Mutating an antibody Fv against a Brevundimonas HMA domain

The target is an HMA (heavy-metal-associated) domain-containing protein from Brevundimonas, and the sequence here may be just one domain of it. The site covers one face of a helix, the neighbouring strands and the adjoining loops.

Target sequence: MISLNIPKIRCGGCVASVEKAVLSVDPAARITADVPARRVEVETTATAQSLSDALAAAGYPVQEN

Starting Fv, VH and VL: VH: QVQLVQSGAEVKKPGSSVKVSCKASGGSILRAEISWVRQAPGQGLEWMGWIILIIDKTNYAQKFQGRVIITADESSNTAYMELNSLKSEDTAVYYCAKKDFLYLPSSGSKLREYKVIWGQGTMVTVSS VL: DIVLTQTPLSLPVSLGDQASISCRSSQSLLESNGITYLHWYLQKPGQSPKLLIYKVSNRASGVPDRFSGSGSGTDFTLKISRVEAEDLGVYFCSQETHKGPPTFGAGTKLELK

Computed backbone of the complex, before any changes:
Amino acid sequence: MISLNIPKIRCGGCVASVEKAVLSVDPAARITADVPARRVEVETTATAQSLSDALAAAGYPVQEN
Amino acid sequence: QVQLVQSGAEVKKPGSSVKVSCKASGGSILRAEISWVRQAPGQGLEWMGWIILIIDKTNYAQKFQGRVIITADESSNTAYMELNSLKSEDTAVYYCAKKDFLYLPSSGSKLREYKVIWGQGTMVTVSS
Amino acid sequence: DIVLTQTPLSLPVSLGDQASISCRSSQSLLESNGITYLHWYLQKPGQSPKLLIYKVSNRASGVPDRFSGSGSGTDFTLKISRVEAEDLGVYFCSQETHKGPPTFGAGTKLELK
Repeated sequence: MISLNIPKIRCGGCVASVEKAVLSVDPAARITADVPARRVEVETTATAQSLSDALAAAGYPVQEN
Repeated sequence: QVQLVQSGAEVKKPGSSVKVSCKASGGSILRAEISWVRQAPGQGLEWMGWIILIIDKTNYAQKFQGRVIITADESSNTAYMELNSLKSEDTAVYYCAKKDFLYLPSSGSKLREYKVIWGQGTMVTVSS
Repeated sequence: DIVLTQTPLSLPVSLGDQASISCRSSQSLLESNGITYLHWYLQKPGQSPKLLIYKVSNRASGVPDRFSGSGSGTDFTLKISRVEAEDLGVYFCSQETHKGPPTFGAGTKLELK
């Protein structure tokens, strides 16, 4: 399980874009989104870096904490 | 509540094609994996392929490559499986199954719930 | 493709009995993310399959606690502590590792003696 902070997630449309970016990296990924916390949990065999790169390219950069 | 309703039973001749529909209600096929699985009479389950509409991608079992076409239509919330060049061994019940990629827990829960919803099945009989 | 071998293929029981069904895979079902993608389904006569247990041991929503799953690597077990009439049918294990297509066991028919 990979946890990602994504400050730009604000609504359902944002979640759909995040979902598409993640699935483009790993079609077998499963995603749990906590929109109020601006965070997603990703069940995947992909790396956190590959997810971060795809999310940034989609306009949803991951924030380090 | 998510439901998958499939088209009715079909009787087909060898060499023909069948197209089975799978209409979702209570949930979107855009943001889901739709898989097709068949079960010949008295036999086990056999995966045929899936479609992931949001990324416009399909994946077919090697056994069916070249004979199966899986499509989906977001506007009607319906997935389709077409099987060509039918043979008697294609006689089976054909199921669609829906798995969601996204889980949005209620406040205070972070655990992803695994969920698979199956259609009622469509009997396809291939006989001469 | 990963082969799943179920034993027994037929399991005659009396109501109230404990039942145990085995599933053995040709390869480890443990993925690099630490998750084992082994699931159990029940198919009652005339019905579509219904998910019982996912990822080895997790009960799906609405599944009674008399159902339990266990195992690791290549060897997995489904147990029913007290068989009820509604539990009769065919049980399938399935896998969806990232190593190939999803596959299913041949099934175990739970039936009355």

Every structure below, and every gain, loss or tie, is a computational estimate rather than a measurement. Binder residues carry H: or L: for the heavy or light chain, and target residues have no prefix. Numbering is sequential along each chain. Each mutant is made from and compared with the reference, meaning the best design so far.

The first mutant is H:R112K in CDR-H3, where the arginine lies against R30. Under this variant, interaction with the target is predicted to be essentially unaffected, and the starting design stays the reference. The lysine forms a salt bridge with E43 instead, while H:Y103 loses contact with T32, so the gains and losses may cancel.

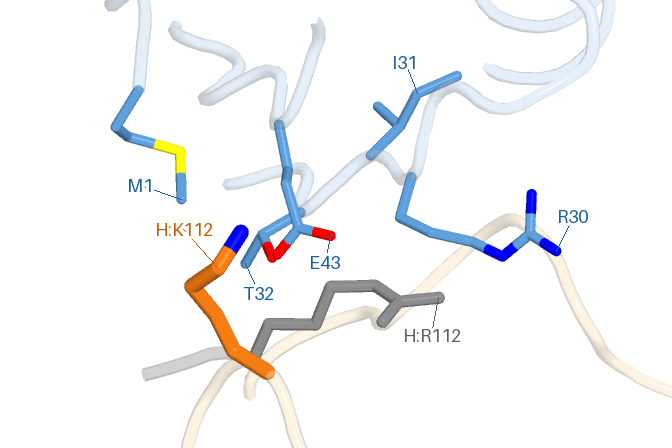
H:R112K near R30, T32 and E43, with the old side chain gray, the new one orange and target residues blue. These views use one predicted model apiece and draw its polar contacts as dashes; only those that persist from model to model count as bonds in the text.

L:N33Q changes a CDR-L1 asparagine that hydrogen bonds to the T44 backbone and rests against T44 and T45. Grafting it onto the reference greatly loosens the predicted grip. The complex cannot be modelled reliably, so the new contacts are unknown. Glutamine keeps the amide but adds a methylene, which suggests that reach matters for this hydrogen bond.

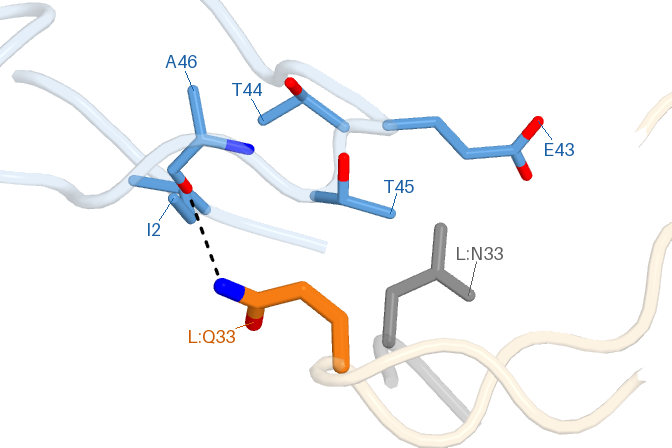
L:N33Q with E43, T44 and T45.

H:P105M+L:Y37L replaces a CDR-H3 proline touching T32 and a CDR-L1 tyrosine hydrogen bonded to E43. Once both mutations are made, the modelled interaction is undermined. Methionine reaches D34 as well as T32, but leucine only grazes E43, and the contacts of H:F101 with E19 and H:R112 with R30 disappear. Losing the tyrosine hydroxyl or the proline's rigidity could each be responsible.

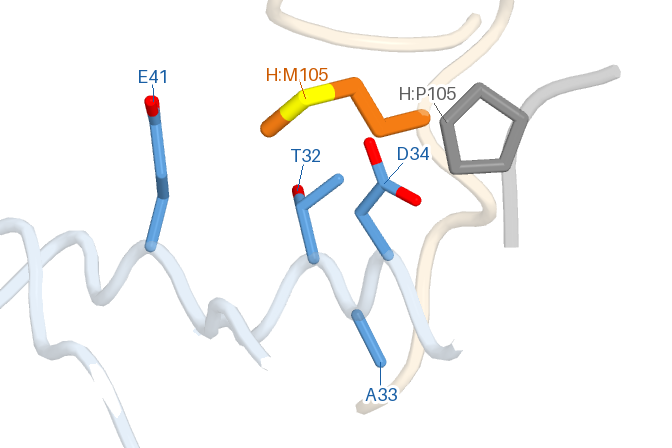
H:P105M with T32, A33 and D34.

H:I55F sits in CDR-H2, where isoleucine nestles against L23 and P27. Under this variant, interaction is predicted to be strongly disfavoured, and no dependable binding geometry emerges. The patch is hydrophobic, but a rigid aromatic ring is probably too large or the wrong shape for it.

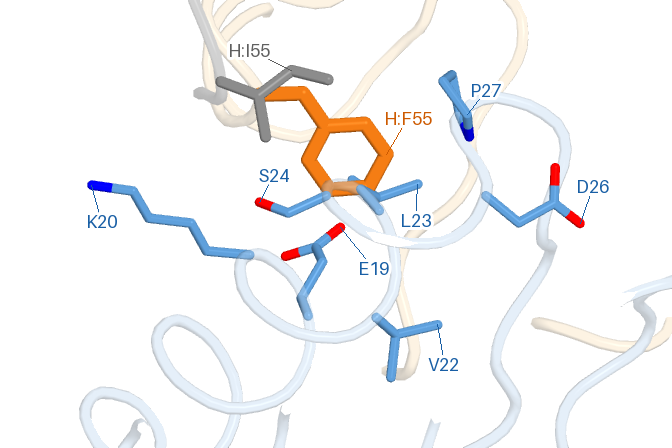
H:I55F laid onto the reference's pose, with K20, L23 and P27.

H:L104W+L:K55T alters a CDR-H3 leucine contacting A33 and a CDR-L2 lysine salt bridged to E43. Adding the pair to the reference sharply loosens its computed grip and leaves the placement of the Fv uncertain. Threonine cannot supply the positive charge, and tryptophan may crowd the target strand, but the two effects cannot be separated.

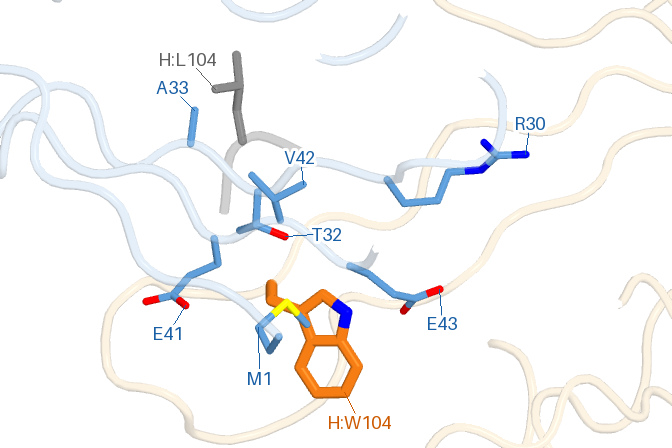
H:L104W laid onto the reference's pose, with T32, A33 and E43.

H:F101N changes a CDR-H3 residue whose ring lies against E19, L23 and R30 and whose backbone hydrogen bonds to that of I31. Once it is made, the predicted interaction is strengthened, and this mutant becomes the reference. Asparagine keeps the L23 contact and the backbone pairing. H:D100 gains a backbone hydrogen bond to R30, and H:I54 and H:L102 now meet E19, although L:N33 slips off T45. A smaller, polar residue probably suits the charged surroundings and lets the neighbouring loops settle closer.

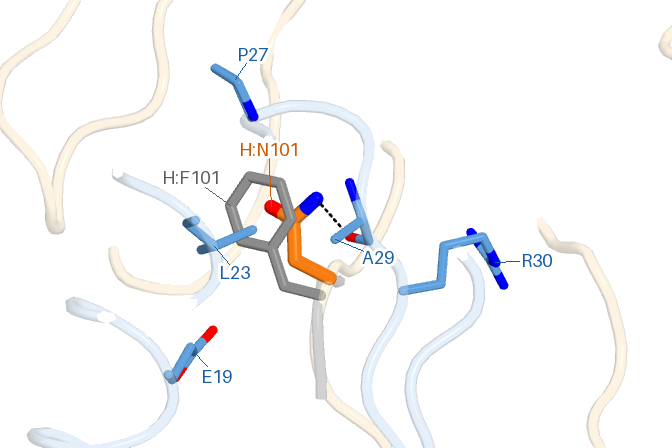
H:F101N with E19, L23 and R30.

H:R112L replaces an arginine that, in this reference, only brushes M1, T32 and E41. Under this variant, binding is expected to be about the same, and the mutation is not kept. Leucine skims T32, and L:H98 gains a hydrogen bond to T45. So loosely engaged an arginine seems to have little to lose.

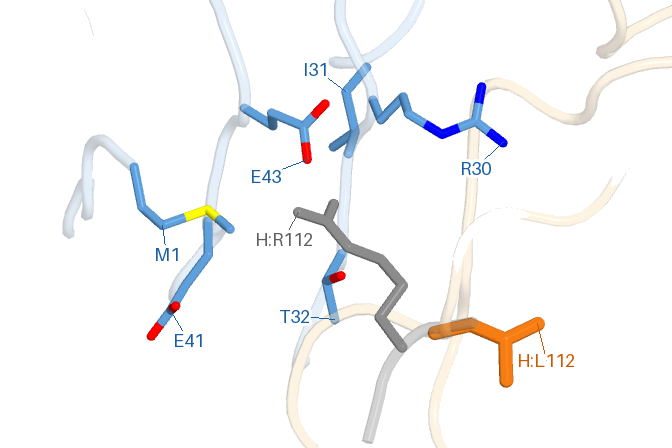
H:R112L with M1, R30, T32 and E41.

H:L102F enlarges a CDR-H3 side chain lying among V15, E19 and I31. Grafting it onto the reference leaves the predicted grip about unchanged, so leucine stays. The ring keeps those partners and adds A33, while L:N33 regains T45 and H:I54 loses K20. This spot between helix and strand appears to accept either hydrophobic residue without rewarding the extra size.

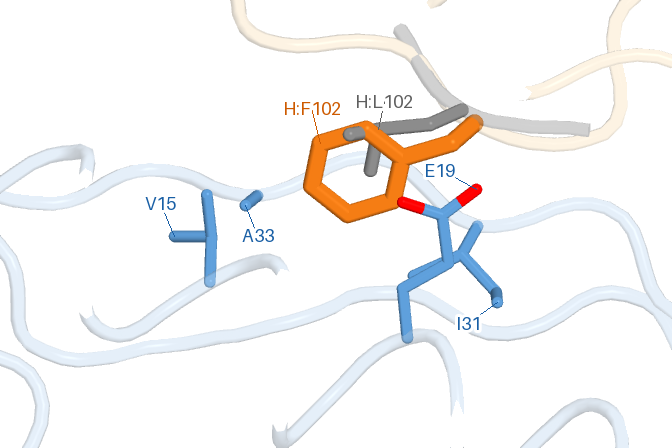
H:L102F with V15, E19, I31 and A33.

L:N33L+L:I35L changes the asparagine bonded to the T44 backbone together with a CDR-L1 isoleucine resting on E43. With both in place, the computed interaction is severely undermined. L:L33 contacts I2 instead of T44, L:L35 touches E43 and T44, L:K55 leans on E43, and L:H98 loses A28. Leucine's side chain cannot hydrogen bond, a likely cost given the glutamine result, though L:I35L may contribute.

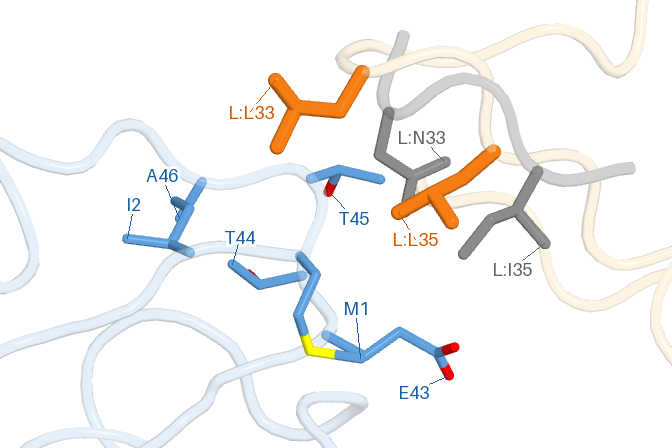
L:N33L+L:I35L with I2, E43, T44 and T45.

H:Y103F removes the hydroxyl from a CDR-H3 residue that touches T32 and pairs, backbone to backbone, with I31 and A33. Under this variant, interaction is predicted to be largely unaffected, and tyrosine is retained. The T32 contact goes but the pairing survives, suggesting that the main chain does the important work here.

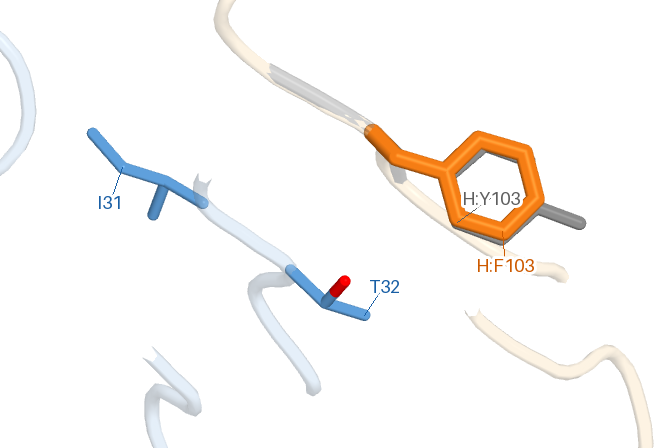
H:Y103F with I31 and T32.

H:L102F+H:Y114F revisits the leucine beside V15, E19 and I31 and also changes a CDR-H3 tyrosine lying against R30. Putting both on the reference leaves its modelled grip much as it was, and neither is carried forward. H:F102 again adds A33, and H:F114 still meets R30, so that hydroxyl looks dispensable too.

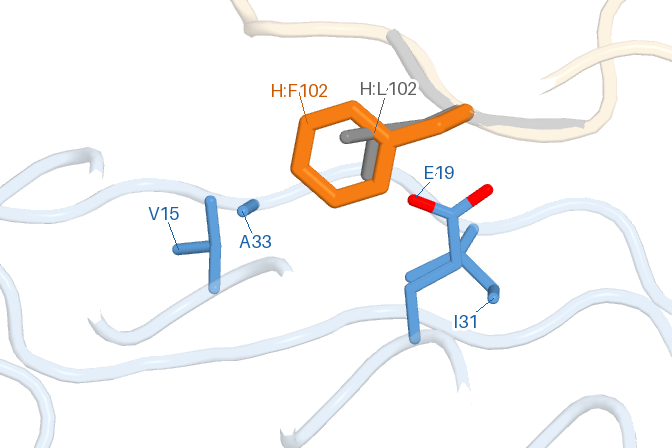
H:L102F in the double mutant, with V15, E19, I31 and A33.

H:L104I+L:G100Y changes a leucine now contacting V15 and A33 and a CDR-L3 glycine with no consistent target contact. Once the pair is introduced, the predicted interaction is strengthened, making this the new reference. Isoleucine only lightly meets V15 and A33, and tyrosine just reaches A28. L:N33 recovers T45, while H:I54 loses K20 and H:Y114 loses R30. These contacts do not explain the gain, and neither mutation can be credited alone.

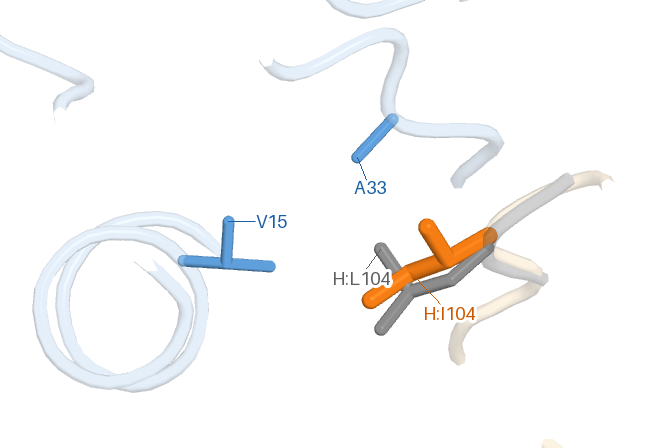
H:L104I with V15 and A33.

H:R112L is now made on this reference, where the arginine lies against R30, despite their like charges, and hydrogen bonds to T32 and the I31 backbone. Under this variant, interaction is predicted to be disfavoured. Leucine keeps the R30 contact and H:Y114 returns to R30, but the hydrogen bonds are gone. That probably explains why a previously neutral mutation now has a cost: the arginine has acquired partners in the meantime.

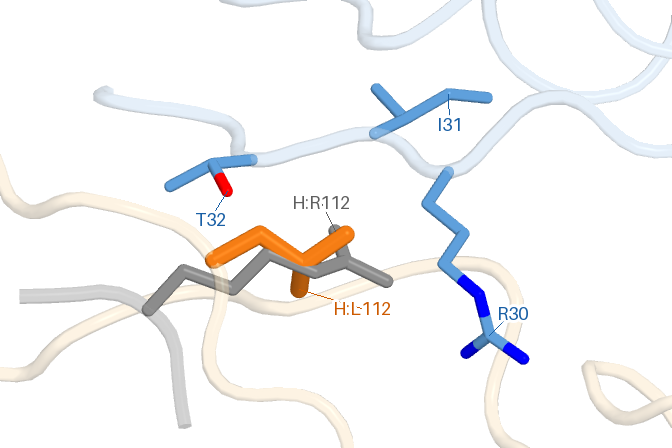
H:R112L with R30, I31 and T32.

H:N101Y+L:S32Y replaces the asparagine that touches L23 and pairs with I31, plus a CDR-L1 serine at the fringe of T45. Grafting them onto the reference drastically loosens the expected grip, with no trustworthy model of the complex. An aromatic ring at H:101 is a plausible culprit, since asparagine also outperforms phenylalanine there, but the light-chain tyrosine could be disruptive as well.

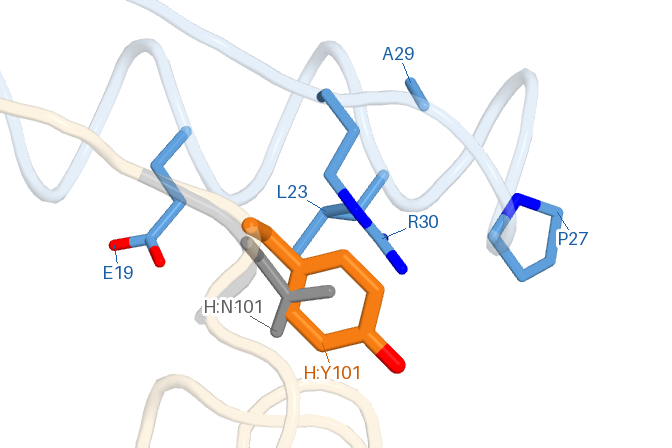
H:N101Y with E19, L23 and R30.

H:R31H changes a CDR-H1 arginine that lies against E19 and forms a salt bridge with it. Once it is made, the computed interaction is strengthened, and the mutant becomes the reference. Histidine stays against E19 and hydrogen bonds to it, while H:I55 loses P27 and H:R112 loses its bond to T32. The contacts alone do not account for the improvement. Perhaps a shorter, less flexible side chain costs less to hold in place.

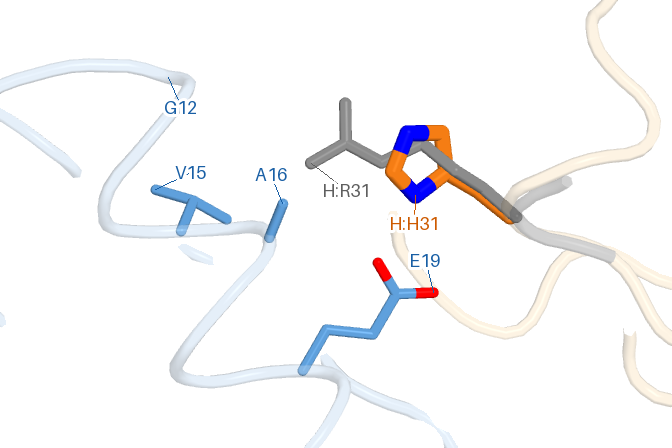
H:R31H with V15, A16 and E19.

L:N33F+L:I35H replaces the asparagine that bonds to the T44 backbone and touches T44 and T45, along with the isoleucine on E43. Under this variant, interaction is predicted to be disfavoured, so the reference stands. Phenylalanine spreads over E43, T44 and T45, and histidine hydrogen bonds to E43. Elsewhere R30 swaps its salt bridge from H:E33 to L:E96, H:H31 gains A16, H:I55 regains P27 and L:E31 loses T45. The new contacts apparently fail to make up for the missing bond to T44, though the blame may be shared.

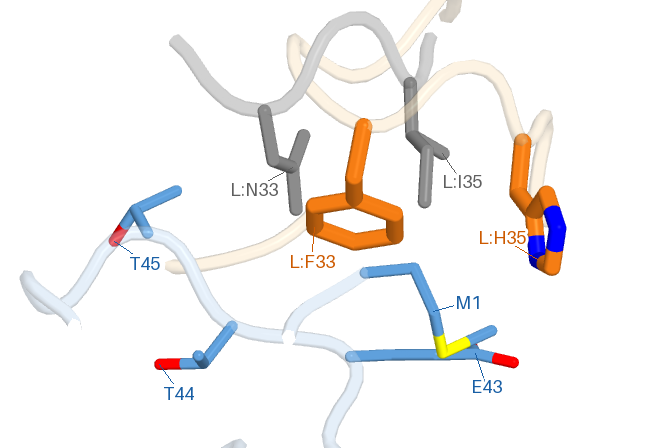
L:N33F+L:I35H with E43, T44 and T45.

The best design overall is H:R31H+H:F101N+H:L104I+L:G100Y. It is predicted to bind far better than the starting Fv, and its interface is modelled with confidence.

Final sequence: VH: QVQLVQSGAEVKKPGSSVKVSCKASGGSILHAEISWVRQAPGQGLEWMGWIILIIDKTNYAQKFQGRVIITADESSNTAYMELNSLKSEDTAVYYCAKKDNLYIPSSGSKLREYKVIWGQGTMVTVSS VL: DIVLTQTPLSLPVSLGDQASISCRSSQSLLESNGITYLHWYLQKPGQSPKLLIYKVSNRASGVPDRFSGSGSGTDFTLKISRVEAEDLGVYFCSQETHKYPPTFGAGTKLELK

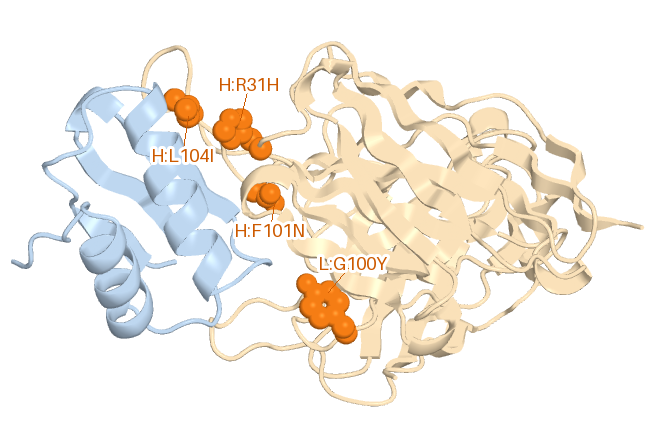
The whole final complex, with the target pale blue, the binder pale orange and the side chains that differ from the start as orange spheres.

For this target, the predictions favour a CDR-H3 that pairs its backbone with I31 and A33 through H:101 and H:103. They prefer a small polar asparagine at H:101, which in the final model also hydrogen bonds to R30. Leucine or phenylalanine serves at H:102, and tyrosine or phenylalanine at H:103. Along the helix they favour histidine at H:31 facing E19 and an aliphatic isoleucine at H:55 against K20 and L23, with H:W50 and H:I52 covering nearby P27. H:E33 offers R30 an opposite charge, and arginine at H:112 is worth keeping once it bonds to the strand. H:I104 and L:Y100 are supported only as a pair.

On the light chain, the predictions favour asparagine at L:33 for the T44 backbone, and the best design keeps L:I35, L:Y37 and L:K55 around E43, with L:H98 on T45. They argue against aromatic rings at H:55 and H:101 and against lengthening L:N33. More tentatively, because the evidence comes from double mutants, they also argue against making L:33 hydrophobic or stripping E43 of its polar partners.